Q: The target is an Imm33-like domain-containing protein from Micromonosporaceae, with this sequence: MVGSSDVTPEQAGLCRRFEALPVAAPAGLNTGVSRSLLSRGRGRSGWLRRRPSSVSWPVYGIRHDVEGGTTGWYLWTGEYSEADDFYVPWHTAHLYERWPEVVPYLALPPGWRFVIAPGYEDVWFDRTDG

The starting minibinder is: QNIARLVYRIIQSLIEMYMELEEIEEEGGGDNPAIRRIKEIVLAYITIYFRLYRRIMSRMIDRRHRKRLARAFRRDDGSAQ

A: All structures and binding effects here come from computer prediction, so they are plausible estimates rather than measurements.

Q: What does the binder mutation I38A do in the first trial?

A: The modelled interface improves, and this design becomes the incumbent. Neither isoleucine nor alanine at this helix 2 position keeps hold of the target, so contacts do not explain the gain.

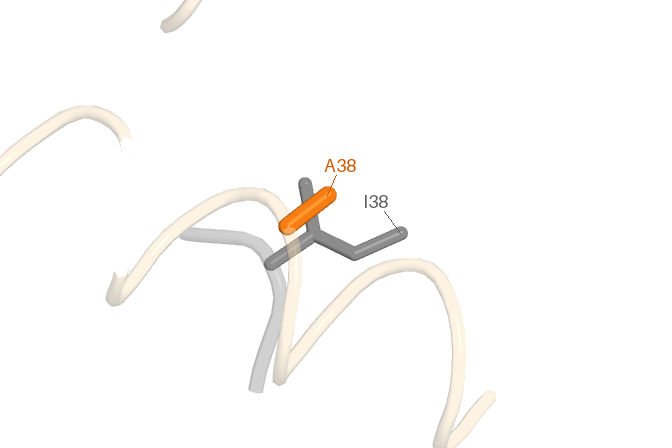
I38A, with no target residue near enough to draw; close-ups show old side chains in gray, new ones in orange and target residues in blue. Each close-up shows one of several predicted models, with close polar atoms joined by dashes; only those that persist from model to model count as bonds in the text.

Q: What about R54K, R59S, R64L and F73W together, all in helix 2?

A: They come out behind in the prediction and are dropped. K54 keeps the salt bridge to target D122, S59 stays peripheral, and W73 finds target T70, Y74 and P89. Leucine at 64 cannot make arginine's hydrogen bond to the target's E82 backbone, a possible cost, though no mutation is isolated.

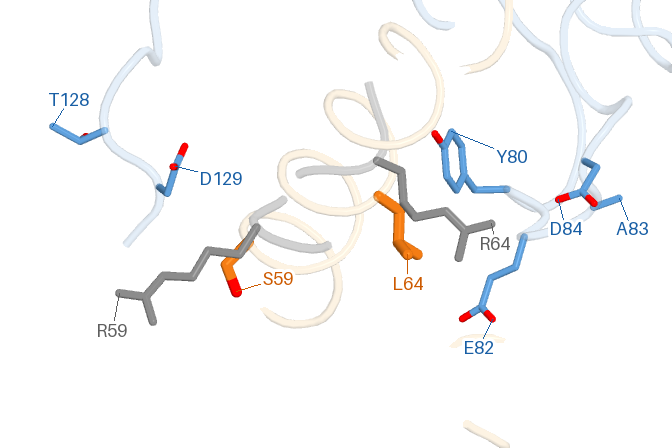
R64L and R59S, with target Y80, E82, D84, T128 and D129.

Q: And Y8K, in helix 1?

A: The modelled interface deteriorates sharply, so Y8 stays. The tyrosine lies against target G78 and E79 and hydrogen-bonds to the E79 backbone. With lysine, the binder cannot be placed reliably, which leaves the cause uncertain.

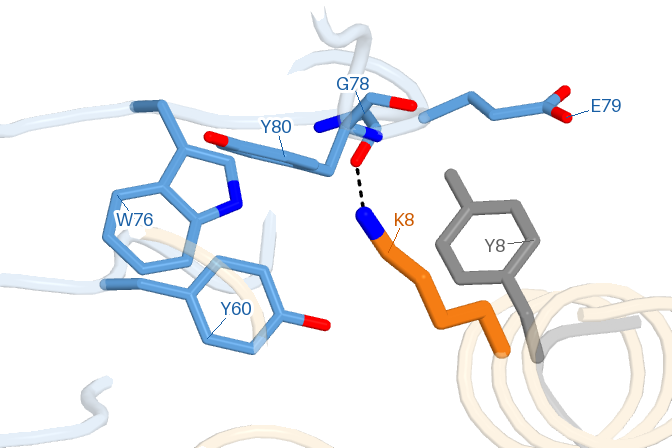
Y8K, with target G78, E79 and Y80.

Q: How does M19A fare?

A: It falls behind the incumbent in the prediction. From helix 1, methionine reaches target P52 and P118. Alanine is too short to follow, probably leaving those nonpolar rings less covered.

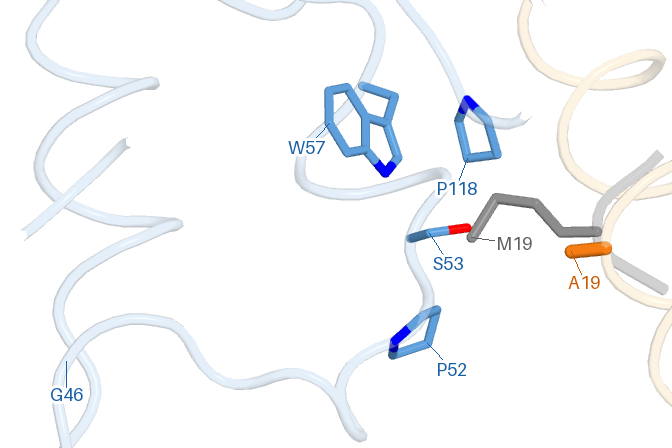
M19A, with target P52, W57 and P118.

Q: What happens with R64H?

A: This comes out ahead in the prediction and is carried forward. Histidine retains arginine's contact with target E82, including the backbone hydrogen bond. It also meets target Y80 and Y87 and hydrogen-bonds to Y80, suggesting that a compact polar ring suits this tyrosine-lined spot.

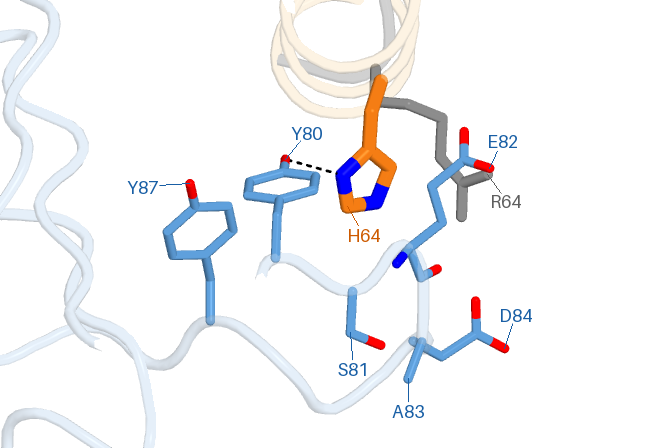
R64H, with target Y80, E82 and Y87.

Q: What does R51N do in helix 2?

A: The modelled interface is essentially unchanged, and the incumbent stays. Short, neutral asparagine loses the salt bridge to target D122. Binder R54 still pairs with that aspartate, and binder R63 gains a bridge to target E82, which may compensate.

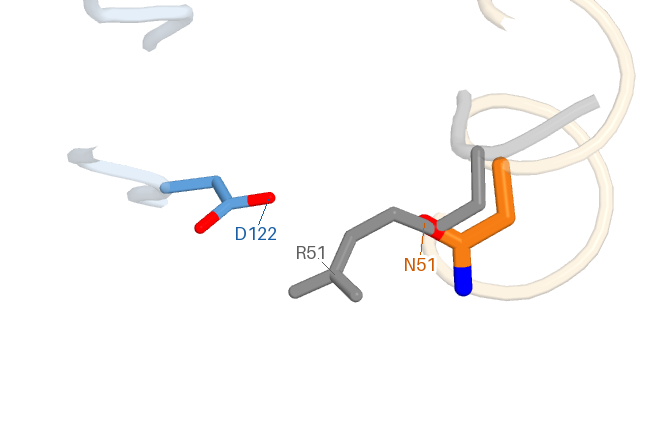
R51N, with target D122.

Q: And Y8Q?

A: It comes out level in the prediction and is not kept. Glutamine still rests against target G78 and E79, without the backbone hydrogen bond. Neither that bond nor the ring seems essential, so the earlier setback may reflect something particular to lysine.

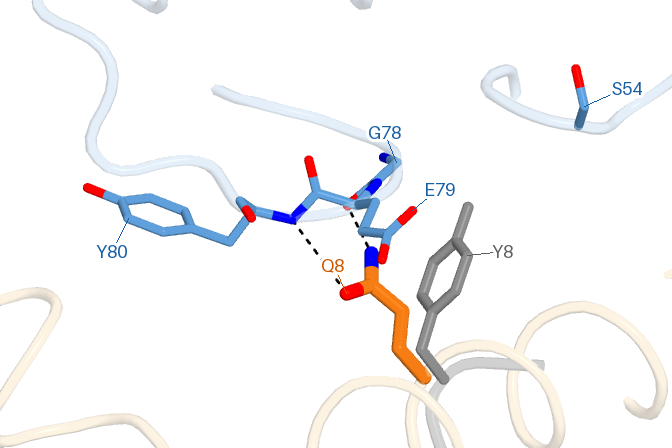
Y8Q, with target G78 and E79.

Q: The next trial combines Q12I, E23Q, T47W and R54M. What follows?

A: The modelled interface deteriorates, and the set is discarded. W47 hydrogen-bonds to target D122, and M54 trades its salt bridge there for nonpolar contacts, including target Y60, W76 and V115. But I12 loses the hydrogen bond to the target's W57 backbone, and Q23 is out of reach. The binder shifts, loosening the hold of its I15 and Y18, which may outweigh the new contacts.

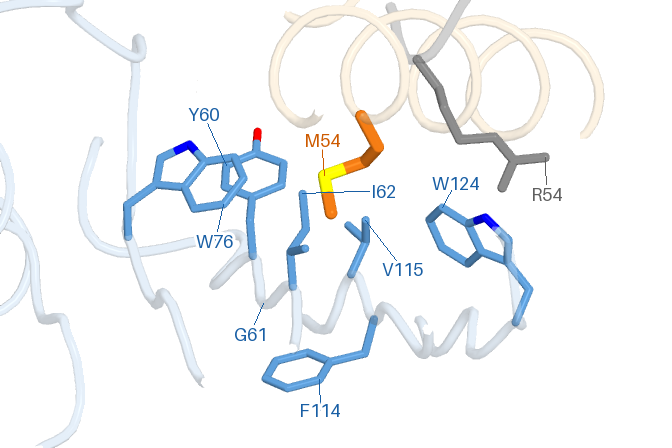
R54M, with target Y60, I62, W76, V115 and W124.

Q: What about M60V, in helix 2?

A: The prediction hardly moves, so M60 remains. Methionine touches target Y80 and E82, while the shorter valine reaches only E82. Binder M57, I61 and H64 also cover Y80, perhaps making that contact expendable.

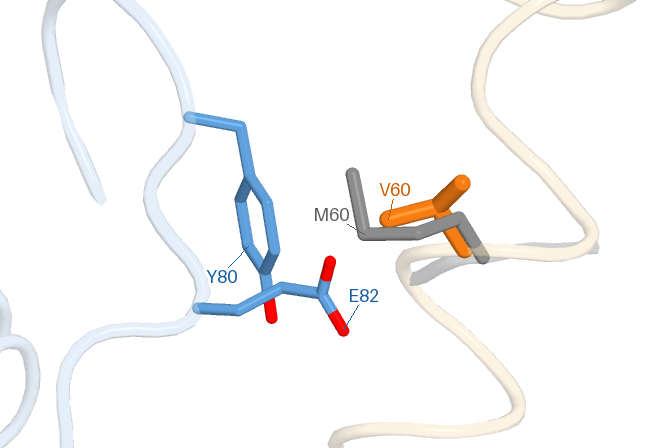
M60V, with target Y80 and E82.

Q: And L69E, further along that helix?

A: It ties with the incumbent in the prediction and is not adopted. Glutamate gives up leucine's contact with target H64 but still leans on target Y74. The position may be exposed enough for its charge to stay in water.

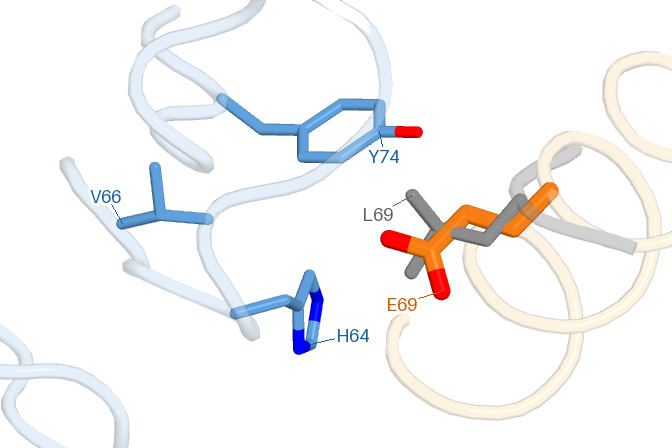
L69E, with target H64, V66 and Y74.

Q: How do R5Y, M19L, R54N and H64Y fare together?

A: They come out far behind in the prediction, leaving the incumbent in place. Y5 and N54 lose salt bridges to target E79 and D122, respectively. L19 keeps target P118 but not P52, and Y64 loses both the hydrogen bond to target Y80 and the contact with Y87. These losses plausibly add up, but their shares are unknown.

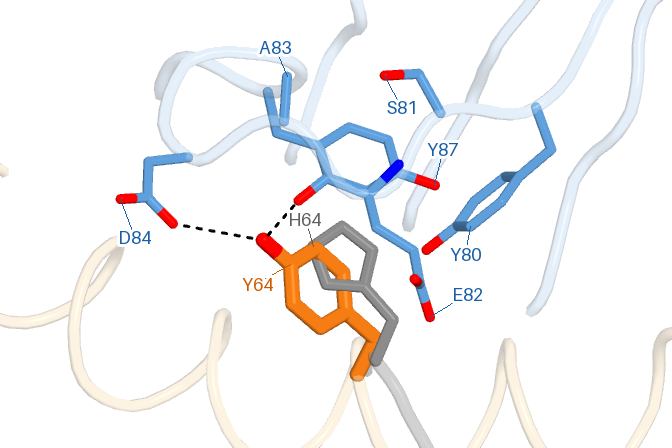
H64Y, with target Y80, E82 and Y87.

Q: What about Q12N, E22H, M57A and R66I?

A: A large deterioration of the modelled interface rules this set out. N12 loses the hydrogen bond to the target's W57 backbone, and A57 no longer reaches target Y80. H22 sits clear of the target, while I66 picks up target H64. The binder also shifts, so the cause is hard to assign.

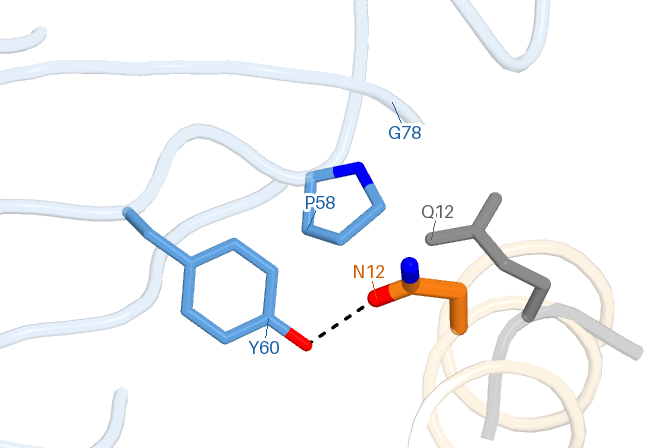
Q12N, with target P58, Y60 and G78 and the old binder superimposed on the new pose.

Q: What does E23N do in helix 1?

A: The modelled interface holds steady, as does the incumbent. Glutamate only grazes target R50 and asparagine makes no lasting contact, so the charge apparently contributes little.

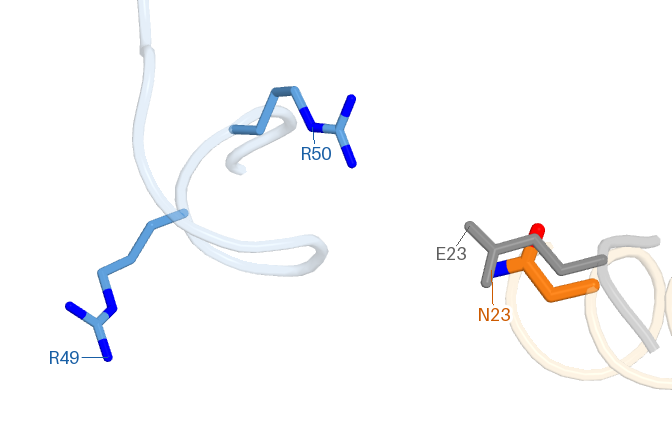
E23N, with target R49 and R50.

Q: And R54K, S58N, M60V and R68Y together?

A: They come out about even in the prediction and are not retained. K54 preserves the bridge to target D122 and the contact with W124, N58 stays marginal, and V60 again loses target Y80. Y68 exchanges a hydrogen bond to the target's D84 backbone for contact with Y74, while keeping Y87. Small gains and losses may cancel.

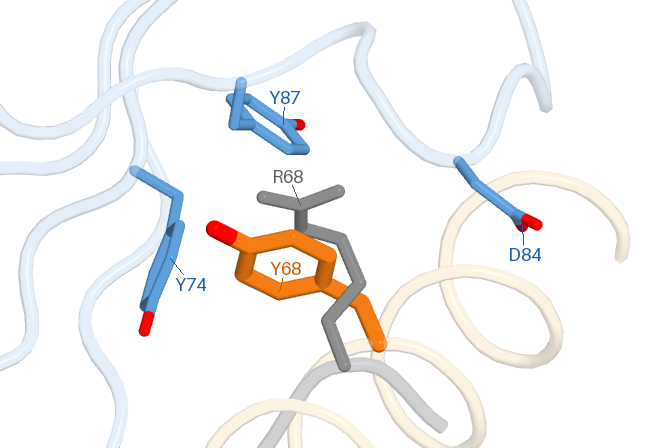
R68Y, with target Y74, D84 and Y87.

Q: What comes of I15F, L43N, F50Y and D62Q?

A: The incumbent stays, because the modelled interface deteriorates. F15 loses target W57, Y50 loses target P58 and Y120, and neutral Q62 gives up the salt bridge to target R113. F15 and N43 now touch target Y120, and N43 hydrogen-bonds to the G119 backbone. The nonpolar patch may fit the original side chains better, though the lost bridge could matter too.

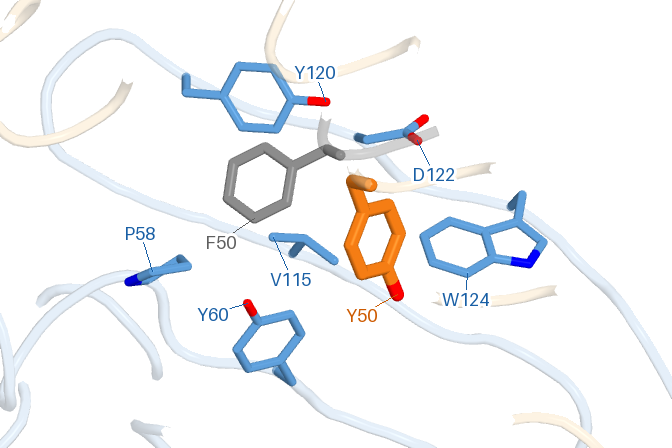
F50Y, with target P58, Y60, V115, Y120 and W124.

Q: How about R5N, Y8K, S58Y and H64D?

A: This set lands far behind in the prediction and is dropped. N5 loses the bridge to target E79, which K8 takes over, and Y58 gains broad contact around target W76 and W124. D64 still hydrogen-bonds to target Y80 but brings a negative charge beside target E82. Repulsion may contribute, although Y8K alone already causes a large setback.

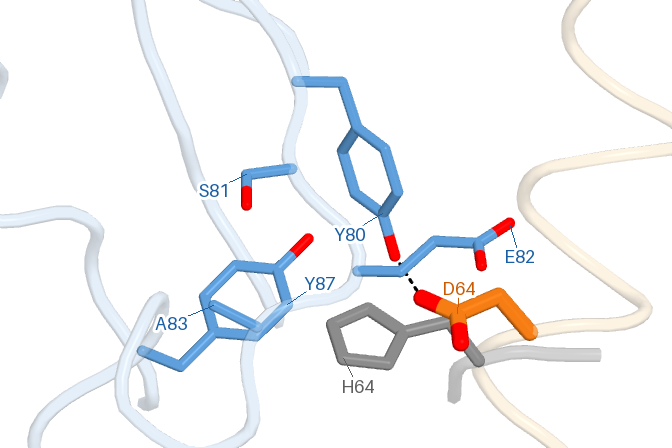
H64D, with target Y80, E82 and Y87.

Q: And Q12L, I46M, K67R and R68L?

A: The modelled interface improves, making this the new incumbent. M46 keeps isoleucine's contact with target Y120, and R67 just brushes target E82. L12 and L68 give up hydrogen bonds to the target's backbone at W57 and D84, respectively, though L68 stays against Y87. Binder R71 gains a salt bridge to target D84. The contacts offer no clear explanation, and no single mutation can take the credit.

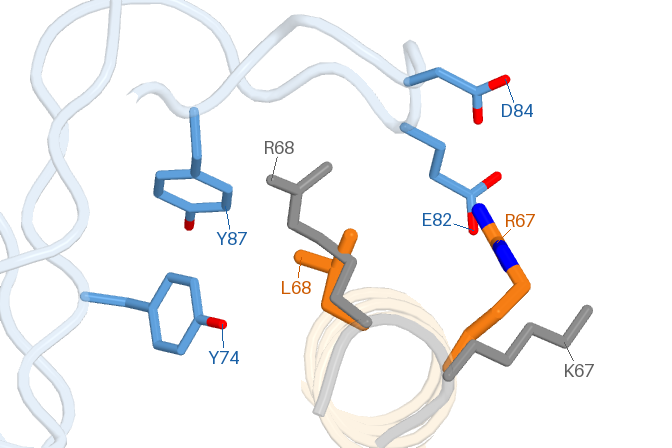
R68L and K67R, with target Y74, E82, D84 and Y87.

Q: Which design is best overall?

A: That incumbent, which carries Q12L, I38A, I46M, R64H, K67R and R68L. It comes out far ahead of the start in the prediction, with a confidently modelled interface: QNIARLVYRIILSLIEMYMELEEIEEEGGGDNPAIRRAKEIVLAYMTIYFRLYRRIMSRMIDRHHRRLLARAFRRDDGSAQ

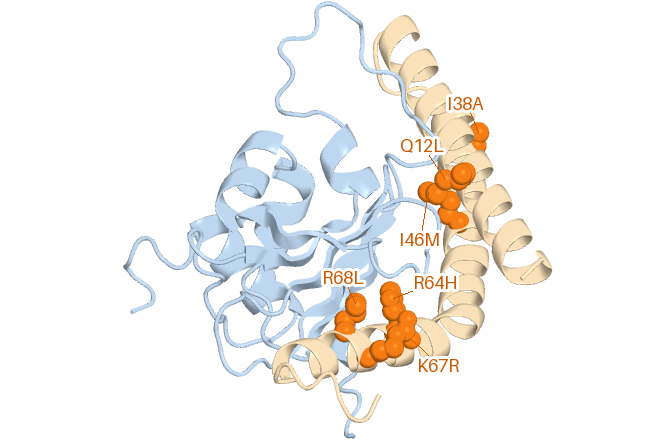
The final complex, with the target pale blue, the binder pale orange and side chains that differ from the start as orange spheres.

Q: What does this target want from a binder?

A: The predictions favor nonpolar cover for target P58, V115, A117, P118 and Y120, supplied by binder I15, Y18, M19, L43, M46 and F50. Of these, only position 19 is tested alone, and it prefers methionine to alanine. Binder M57 and I61 cover target Y80, while histidines at 64 and 65 hydrogen-bond among the target's tyrosines, with direct support for histidine over arginine at 64.

The favored design also pairs charges: binder R5 with target E79, R54 with D122, R71 with D84, and D62 with R113. Lysine may serve at binder position 54, and positions 23, 51, 60 and 69 tolerate the substitutions tried. Position 8 accepts tyrosine or glutamine, but the predictions argue against lysine there. Less certainly, because these changes come in groups, they discourage an acid at 64, removing the positive charge at 5 or 54, and enlarging both 15 and 50.